The site on this mycobacterial YopX domain-containing protein posed a problem of mixed chemistry. Its surface was rich in carboxylates, yet set among them were an arginine and exposed aromatic and aliphatic side chains, so an antibody Fv had to accommodate both signs of charge and nonpolar patches within one footprint. All structures and binding effects described here were predicted by computation, and none was measured.

Target sequence: MMADSHLSMFVSNAWRERLGWDTMTSEQQETLAAYGLAMFRQGSDAARSSVRCDDIDKVKYEGRLVILEDGSRWEVDSFDVSTVDMWNADDKIAIIDGVMYNLTDADHADVSEED

Starting Fv: VH: EVQLVESGGGLVQPGRSLRLSCAASGFIVGERTMHWVRQAPGKGLEWVSGIKSRSDKTGYADSVKGRFTISRDNAKNSLYLQMNSLRAEDTALYYCAKNVDDKSHLGSFMDVWGQGTMVTVSS VL: DIQMTQSPSSVSASVGDRVTITCRATQGIYKGLAWYQQKPGKAPKLLIYAISKLHSGVPSRFSGSGSGTDFTLTISSLQPEDFATYYCQQSYNPPVTFGGGTKVEIK

Predicted complex (target, then binder):
Amino acid sequence: MMADSHLSMFVSNAWRERLGWDTMTSEQQETLAAYGLAMFRQGSDAARSSVRCDDIDKVKYEGRLVILEDGSRWEVDSFDVSTVDMWNADDKIAIIDGVMYNLTDADHADVSEED
Amino acid sequence: EVQLVESGGGLVQPGRSLRLSCAASGFIVGERTMHWVRQAPGKGLEWVSGIKSRSDKTGYADSVKGRFTISRDNAKNSLYLQMNSLRAEDTALYYCAKNVDDKSHLGSFMDVWGQGTMVTVSS
Amino acid sequence: DIQMTQSPSSVSASVGDRVTITCRATQGIYKGLAWYQQKPGKAPKLLIYAISKLHSGVPSRFSGSGSGTDFTLTISSLQPEDFATYYCQQSYNPPVTFGGGTKVEIK
């Protein structure tokens, strides 16, 4: 079981040509492949941490404030208040880049977390 | 520098139409909620219409609903108000306004206003 | 629709006076309140939004307070340049509505 054969499975032939792969030492090859995997993992972790999922605990002020089961408080954009007023406790939501998607109702609203 | 410049006002007869324009500079008009607000001579402020940032969602005052249409053209960085079936009570100075860019507060708060364009509806 | 009632309709005051203007909404508006200043022949200028947040470049003598349906704009020490009309505005939801205005006159 060799580390070189495991890591080389992740480096395509096209990329090996661009990199001059065959001119590298085994140590250089392993280092470059490990770096690529580290960058991929970083990107995957960043993508996962930018999405928050929860259930609605309650909607207050007739759609202006959403409180999630984790206790977090989210102000709703004034243009979205009438939409969010129709949302219910236990609706499932995901938050991506300041947008709350109601996965139960297939709706969305712009939101901002309160401190 | 953020600026808004309104144009297209004038004297028109009742029942006619006008289209107001608002040229924006210093920001991208599609990335901010935008508003039209009017002020009749010697009177207070009246919100007319708004269009939500990055959205086609719009709102209208009851007094203009069905007659006025807000729109924007991101390529020209401009906001428009189509005013149909004009009435004498539509006579006012019409302002274009930009919503604040404050992620912590999602209300309709108008931080930059144009100089206004005057619309006079009279026979 | 939410109506905004503003009082007084006008006030005369001297430079250095404390001036208080009130605004009342017909229902609770959460944090959806702003104050604007308008001088003759000029567009309105945002002073305070979200009840109490001072807009950039606005002097600290201006402050806002209140909750629920009752809100106050205070000018702690009136200056000659504060001669203007002041409007409150709810930003809870469309249609957006303004108060009737308060004219501040300096004696």
């Amino acid at each position: 079981m060799m580390a070189d054969s495991h890591l080389s499975m992740f480096v395509s032939n096209a990329w090996r040509e661009r990199l001059g792969w065959d001119t590298m030492t085994s140590e250089q090859q392993e280092t470059l492949a490990a770096y690529g995997l580290a960058m991929f993992r970083q990107g995957s972790d960043a993508a996962r941490s930018s999405v928050r999922c929860d259930d609605i605990d309650k909607v207050k002020y007739e759609g202006r404030l959403v409180i999630l089961e984790d206790g977090s408080r989210w102000e709703v954009d004034s243009f979205d208040v009438s939409t969010v007023d129709m949302w219910n406790a236990d609706d499932k939501i995901a938050i991506i880049d300041g947008v709350m998607y109601n996965l139960t109702d297939a709706d969305h609203a712009d939101v901002s977390e309160e401190d | 520098e953020v600026q808004l410049v309104e144009s297209g006002g004038g004297l028109v007869q009742p029942g006619r139409s006008l289209r107001l324009s608002c040229a924006a500079s210093g920001f991208i008009v599609g990335e901010r909620t935008m508003h039209w607000v009017r002020q009749a001579p010697g009177k207070g402020l009246e919100w007319v219409s708004g269009i939500k940032s990055r959205s086609d969602k719009t709102g209208y005052a009851d007094s203009v609903k069905g007659r006025f249409t807000i729109s924007r053209d991101n390529a020209k960085n401009s906001l428009y108000l189509q005013m149909n079936s004009l009435r004498a009570e539509d006579t006012a100075l019409y302002y274009c306004a930009k919503n604040v860019d404050d992620k912590s507060h999602l209300g309709s708060f108008m931080d930059v206003w144009g100089q206004g364009t005057m619309v006079t509806v009279s026979s | 629709d939410i109506q905004m009632t503003q009082s007084p309709s006008s006030v005369s005051a001297s430079v250095g006076d404390r001036v208080t203007i009130t605004c009342r909404a017909t229902q609770g508006i959460y944090k959806g309140l702003a104050w604007y200043q308008q001088k003759p022949g000029k567009a309105p200028k945002l002073l305070i939004y979200a009840i109490s947040k001072l807009h950039s470049g606005v002097p600290s003598r201006f402050s806002g307070s209140g909750s629920g349906t009752d809100f106050t704009l205070t000018i702690s020490s009136l200056q000659p340049e504060d001669f203007a009309t002041y409007y409150c505005q709810q930003s809870y939801n469309p249609p957006v509505t303004f108060g009737g205005g308060t004219k501040v006159e300096i004696k």

Numbering ran sequentially along each chain. Binder residues are marked VH or VL, and unmarked residues belong to the target. At the outset, CDR-H2 faced D80 and D110, CDR-H3 lay along E75 to S78 and S112, and the VL loops covered Y61, R64 and E114. Each candidate was built on the best design so far, called the reference, and compared with it.

The first candidate combined VH G50L/T58I/S104Y with VL Y30M. VH G50 and T58 had grazed F79, VH S104 had grazed E75 and S112, and VL Y30 had rested against Y61, R64, L65 and E114, hydrogen-bonding to the last. Versus the reference, this variant was probably the weaker binder. The pose shifted, and although VH L50 reached F79, VL M30 held no stable contact. Losing the tyrosine was a plausible cause, though not an isolated one.

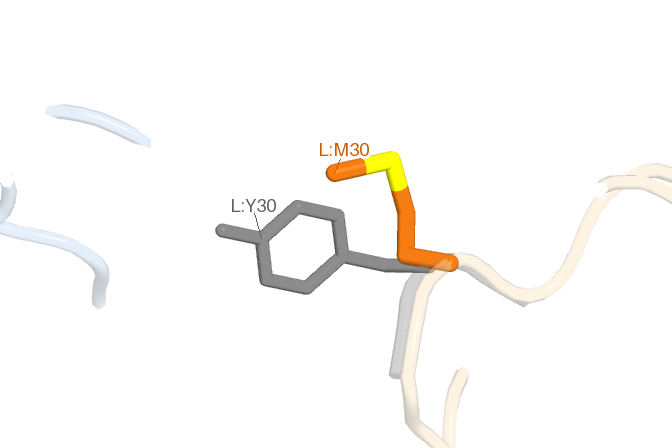
VL Y30M, with the old binder overlaid on the new pose and no target residue near enough to draw; close-ups show old side chains gray, new ones orange and target residues blue. The close-ups each come from a single predicted structure, whose polar contacts are dashed; the text counts only contacts that most of the models share.

Next came VH G50L/S53T/G59R with VL P94T. Both glycines had bordered F79, VH S53 had brushed D110, and VL P94 had leaned on F79. The set was likely a setback. No reliable pose emerged, so crowding around F79 remained only a conjecture.

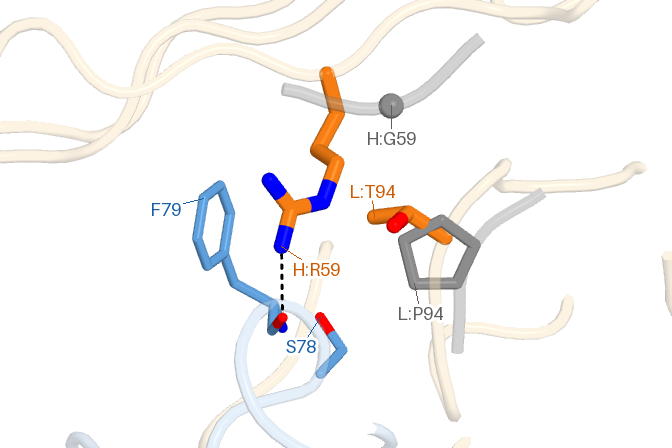
VH G59R and VL P94T, with target S78 and F79.

VH I51S with VL K31S/N93Y/P94R replaced a marginal contact with F79, a salt bridge to E114, and packing against V81 and F79, respectively. Predicted affinity decreased. Again the complex could not be placed with confidence. Giving up both an ion pair and nonpolar contacts may have been responsible.

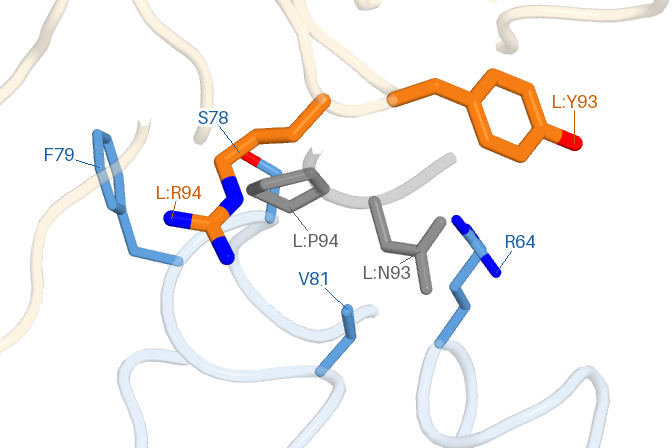
VL P94R and N93Y, with target R64, S78, F79 and V81.

VL G28E altered a CDR-L1 glycine that had made no lasting contact. Its computed effect on binding was an improvement, and it entered the reference. The glutamate lay against Y61, and the VH L106 backbone gained a hydrogen bond to R64. The side chain probably extended the interface over the aromatic ring.

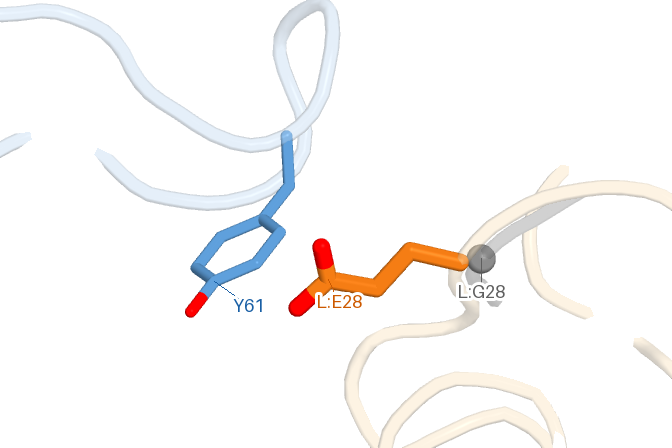
VL G28E, with target Y61.

VL E28Q then exchanged that carboxylate beside Y61 for an amide. Versus the reference, this variant was probably a much weaker binder. Glutamine did not hold Y61, and VH L106 lost its backbone bonds to E75 and S78. Since the two side chains are similar in size, the carboxylate itself appeared to matter, although no salt bridge explained why.

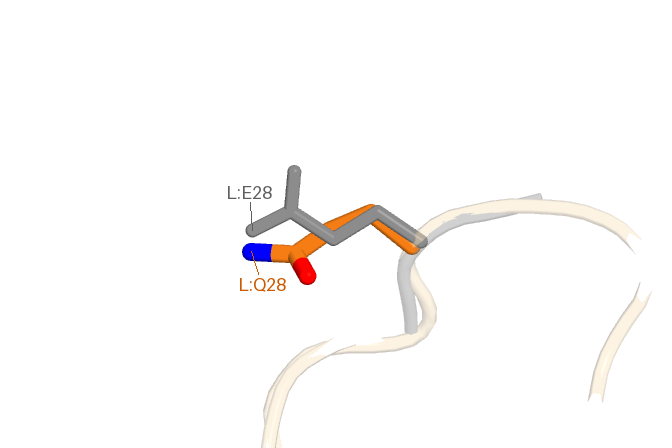
VL E28Q, with the old binder overlaid on the new pose and no target residue near enough to draw.

VH H105Y changed a CDR-H3 residue that had only skimmed E75. It was likely a wash, and was not retained. Tyrosine remained equally peripheral, suggesting that neither ring contributed much.

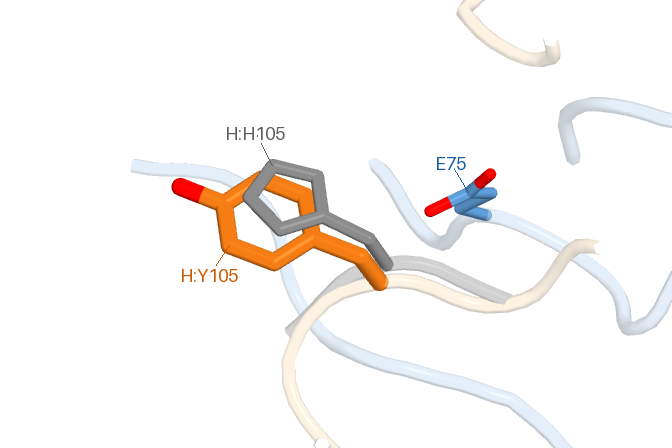
VH H105Y, with target E75.

The same mutation reappeared in VH H105Y/L106K with VL G32S/Y92L. VH L106 had lain across E75, V76, D77, V111 and S112, with backbone bonds to R64, E75 and S78. VL G32 had grazed R64, while VL Y92 had packed against and hydrogen-bonded to Y61 and R64. Modelled affinity increased, and all four mutations were carried forward.

VH K106 kept the leucine's packing and its bonds to E75 and S78, while bringing positive charge to an acidic patch, though without a salt bridge. VL S32 hydrogen-bonded to R64, and VL L92 retained R64 but released Y61. The lysine and serine were both plausible contributors, but neither was tested alone.

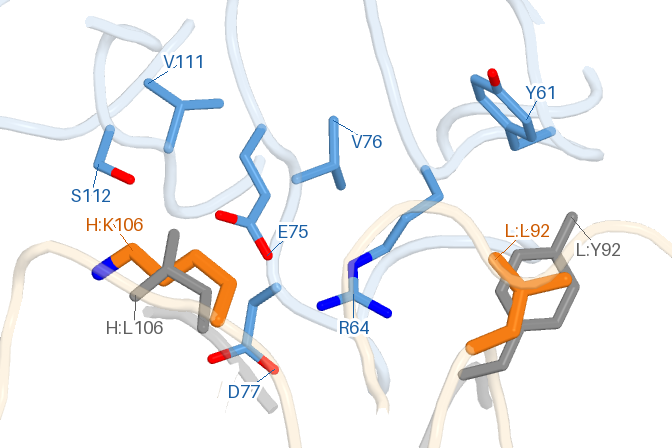
VH L106K and VL Y92L, with target Y61, R64, E75, V76, D77, V111 and S112.

VH K106R with VL L92V revisited the lysine spanning E75 to S112 and the leucine against R64. The predicted effect was a reduction in binding. Arginine formed a salt bridge with D77 and hydrogen bonds to V111 and S112, but no longer packed against the latter pair, while valine preserved the R64 contacts. The new polar bonds may not have repaid the lost packing, although the valine could also have been at fault.

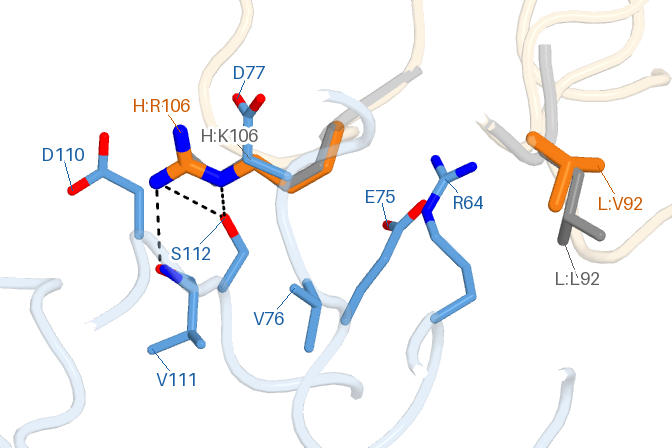
VH K106R and VL L92V, with target R64, E75, V76, D77, D110, V111 and S112.

In VH K52E/T58A, the lysine had bridged D80 and D110 while lying against D77 and F79, and the threonine had been marginal to F79. This variant was probably a far weaker binder than the reference. Alanine stayed marginal, whereas glutamate sat close to D77, D80 and D110. Trading attraction for repulsion in this acidic cluster was the most likely explanation.

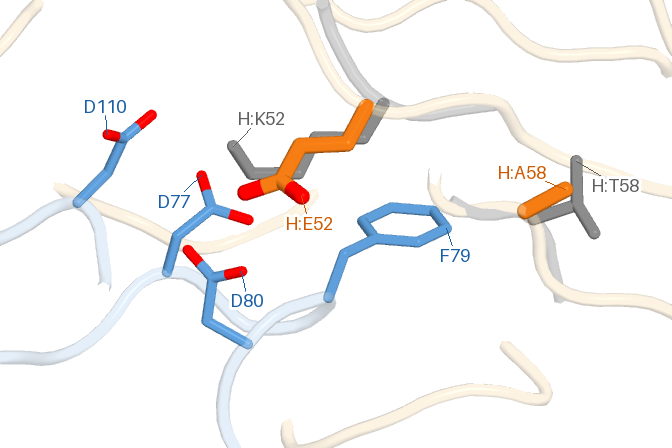
VH K52E and T58A, with target D77, F79, D80 and D110.

VH G107R placed a long side chain where glycine had lightly touched R64, E75 and S78. It was likely a major setback. The arginine paired with E75 but also pressed against the like charge of R64, and VH K106 lost its backbone bond to E75. Repulsion and bulk apparently outweighed the salt bridge.

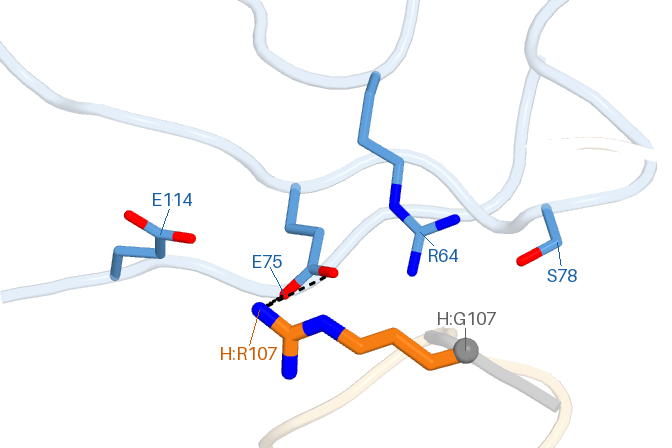
VH G107R, with target R64, E75, S78 and E114.

VH T58D addressed the threonine at the edge of F79. Computed affinity was maintained, and the reference stood. Aspartate was just as loosely engaged, consistent with a position on the rim of the interface.

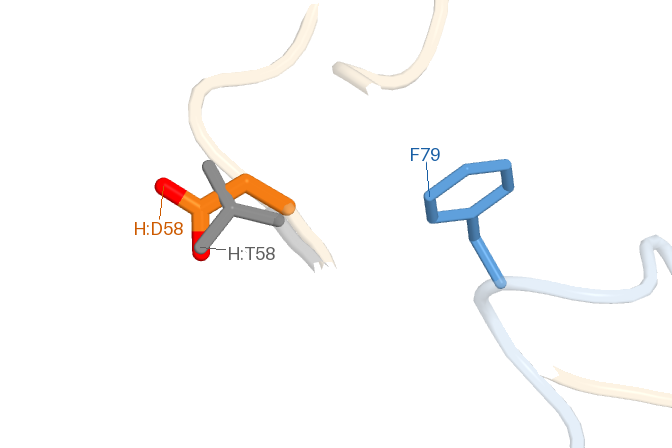
VH T58D, with target F79.

VH K106Y with VL Y30M replaced the central CDR-H3 lysine and the tyrosine that by then covered Y61, R64, L65, E75 and E114. The modelled effect on binding was a reduction. VH Y106 packed broadly but lost the backbone pairing with S78, and VL M30 kept the tyrosine's partners except E114, having no hydroxyl to offer it. Either loss could have accounted for the result.

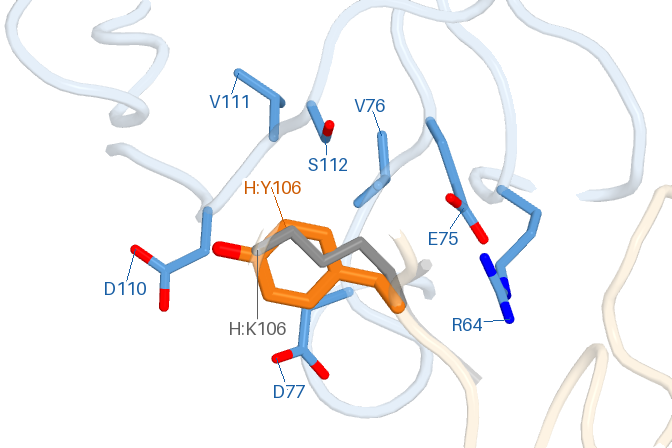
VH K106Y, with target R64, E75, V76, D77, D110, V111 and S112.

VH G50R/K103L/Y105E/G107S changed residues only loosely associated with the target: the first with F79, the second with S112, the third with E75 and S112, and the fourth with R64, E75 and S78. This variant was probably weaker than the reference. VH R50 engaged S78 and F79, and VH S107 bonded to R64, but VH E105 approached the like charge of E75, and VH K52 lost packing against D77 and D80. A less positive CDR-H3 may have suited this acidic surface poorly.

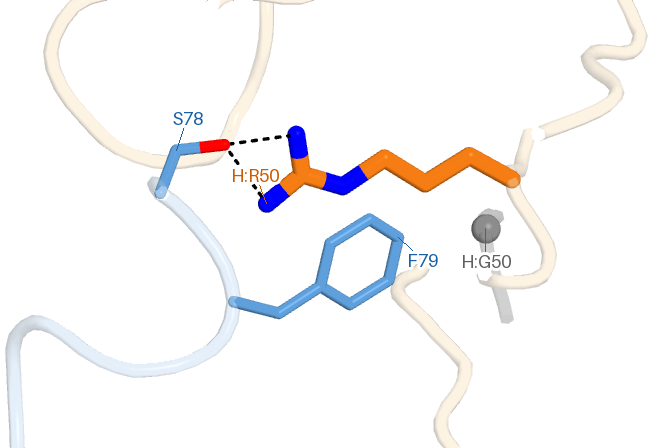
VH G50R, with target S78 and F79.

VH T58D returned alongside VL P95V, pairing the threonine near F79 with a CDR-L3 proline that had no stable target contact. The combination was likely an improvement and became the reference. Neither new side chain engaged the target firmly, but VL P94 gained S78 and VL Q27 bonded to E62, while some packing at F79, D80 and V81 lapsed. Because VH T58D alone had been neutral, the gain presumably required the valine, perhaps through a change in loop shape.

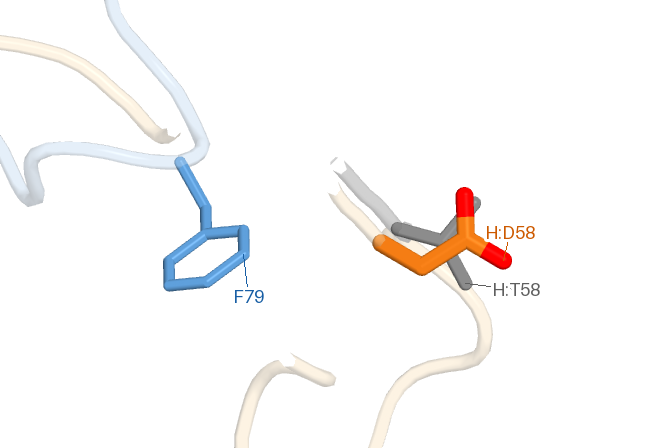
VH T58D, with target F79.

VL Y30N removed the ring spread over Y61, R64, L65, E75 and E114. Predicted affinity decreased. Asparagine kept Y61 and the hydrogen bond to E114 but lost the remaining packing, and the salt bridge from VL K31 to E114 disappeared. Together with the methionine variants, this suggested that the position benefited from both breadth and a hydrogen-bond donor.

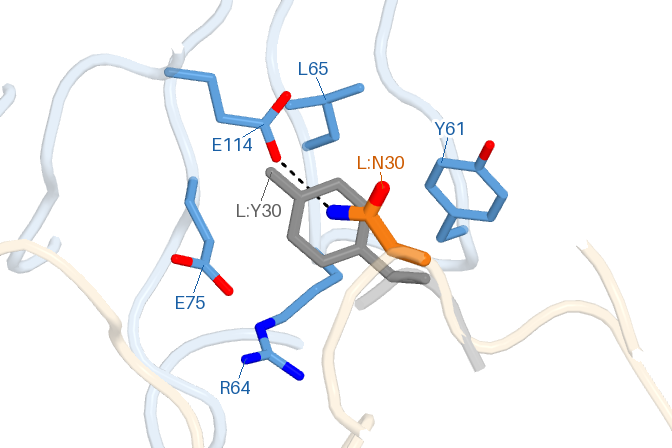
VL Y30N, with target Y61, R64, L65, E75 and E114.

The best design overall carried VH T58D/H105Y/L106K and VL G28E/G32S/Y92L/P95V. It was predicted to bind far better than the starting Fv, through a confidently modelled interface.

Final Fv: VH: EVQLVESGGGLVQPGRSLRLSCAASGFIVGERTMHWVRQAPGKGLEWVSGIKSRSDKDGYADSVKGRFTISRDNAKNSLYLQMNSLRAEDTALYYCAKNVDDKSYKGSFMDVWGQGTMVTVSS VL: DIQMTQSPSSVSASVGDRVTITCRATQEIYKSLAWYQQKPGKAPKLLIYAISKLHSGVPSRFSGSGSGTDFTLTISSLQPEDFATYYCQQSLNPVVTFGGGTKVEIK

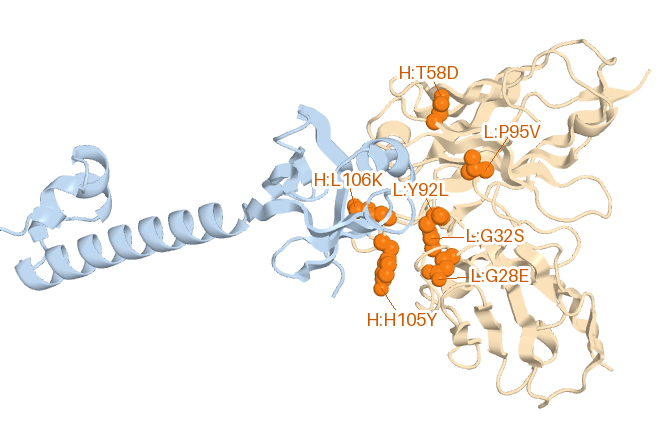
The final complex, with the target pale blue, the binder pale orange and side chains that differ from the start as orange spheres.

Taken together, the predictions favored positive charge at VH K52, facing D80 and D110 with support from VH K57, and a lysine at VH 106 that packed across the site while its backbone bonded to E75 and S78. In CDR-L1 they favored glutamate at VL 28 against Y61 and tyrosine at VL 30, with VL K31 pairing with E114. The best model also held R64 through VL S32 and the VL S91 and L92 backbones, and covered F79 with VH T33 and VL P94, beside a valine at VL 95. They disfavored an acid at VH 52, arginine in place of the VH 107 glycine beside R64, glutamine at VL 28, and loss of the VL 30 ring. An added salt bridge did not by itself raise predicted affinity when existing packing or backbone bonds were lost with it.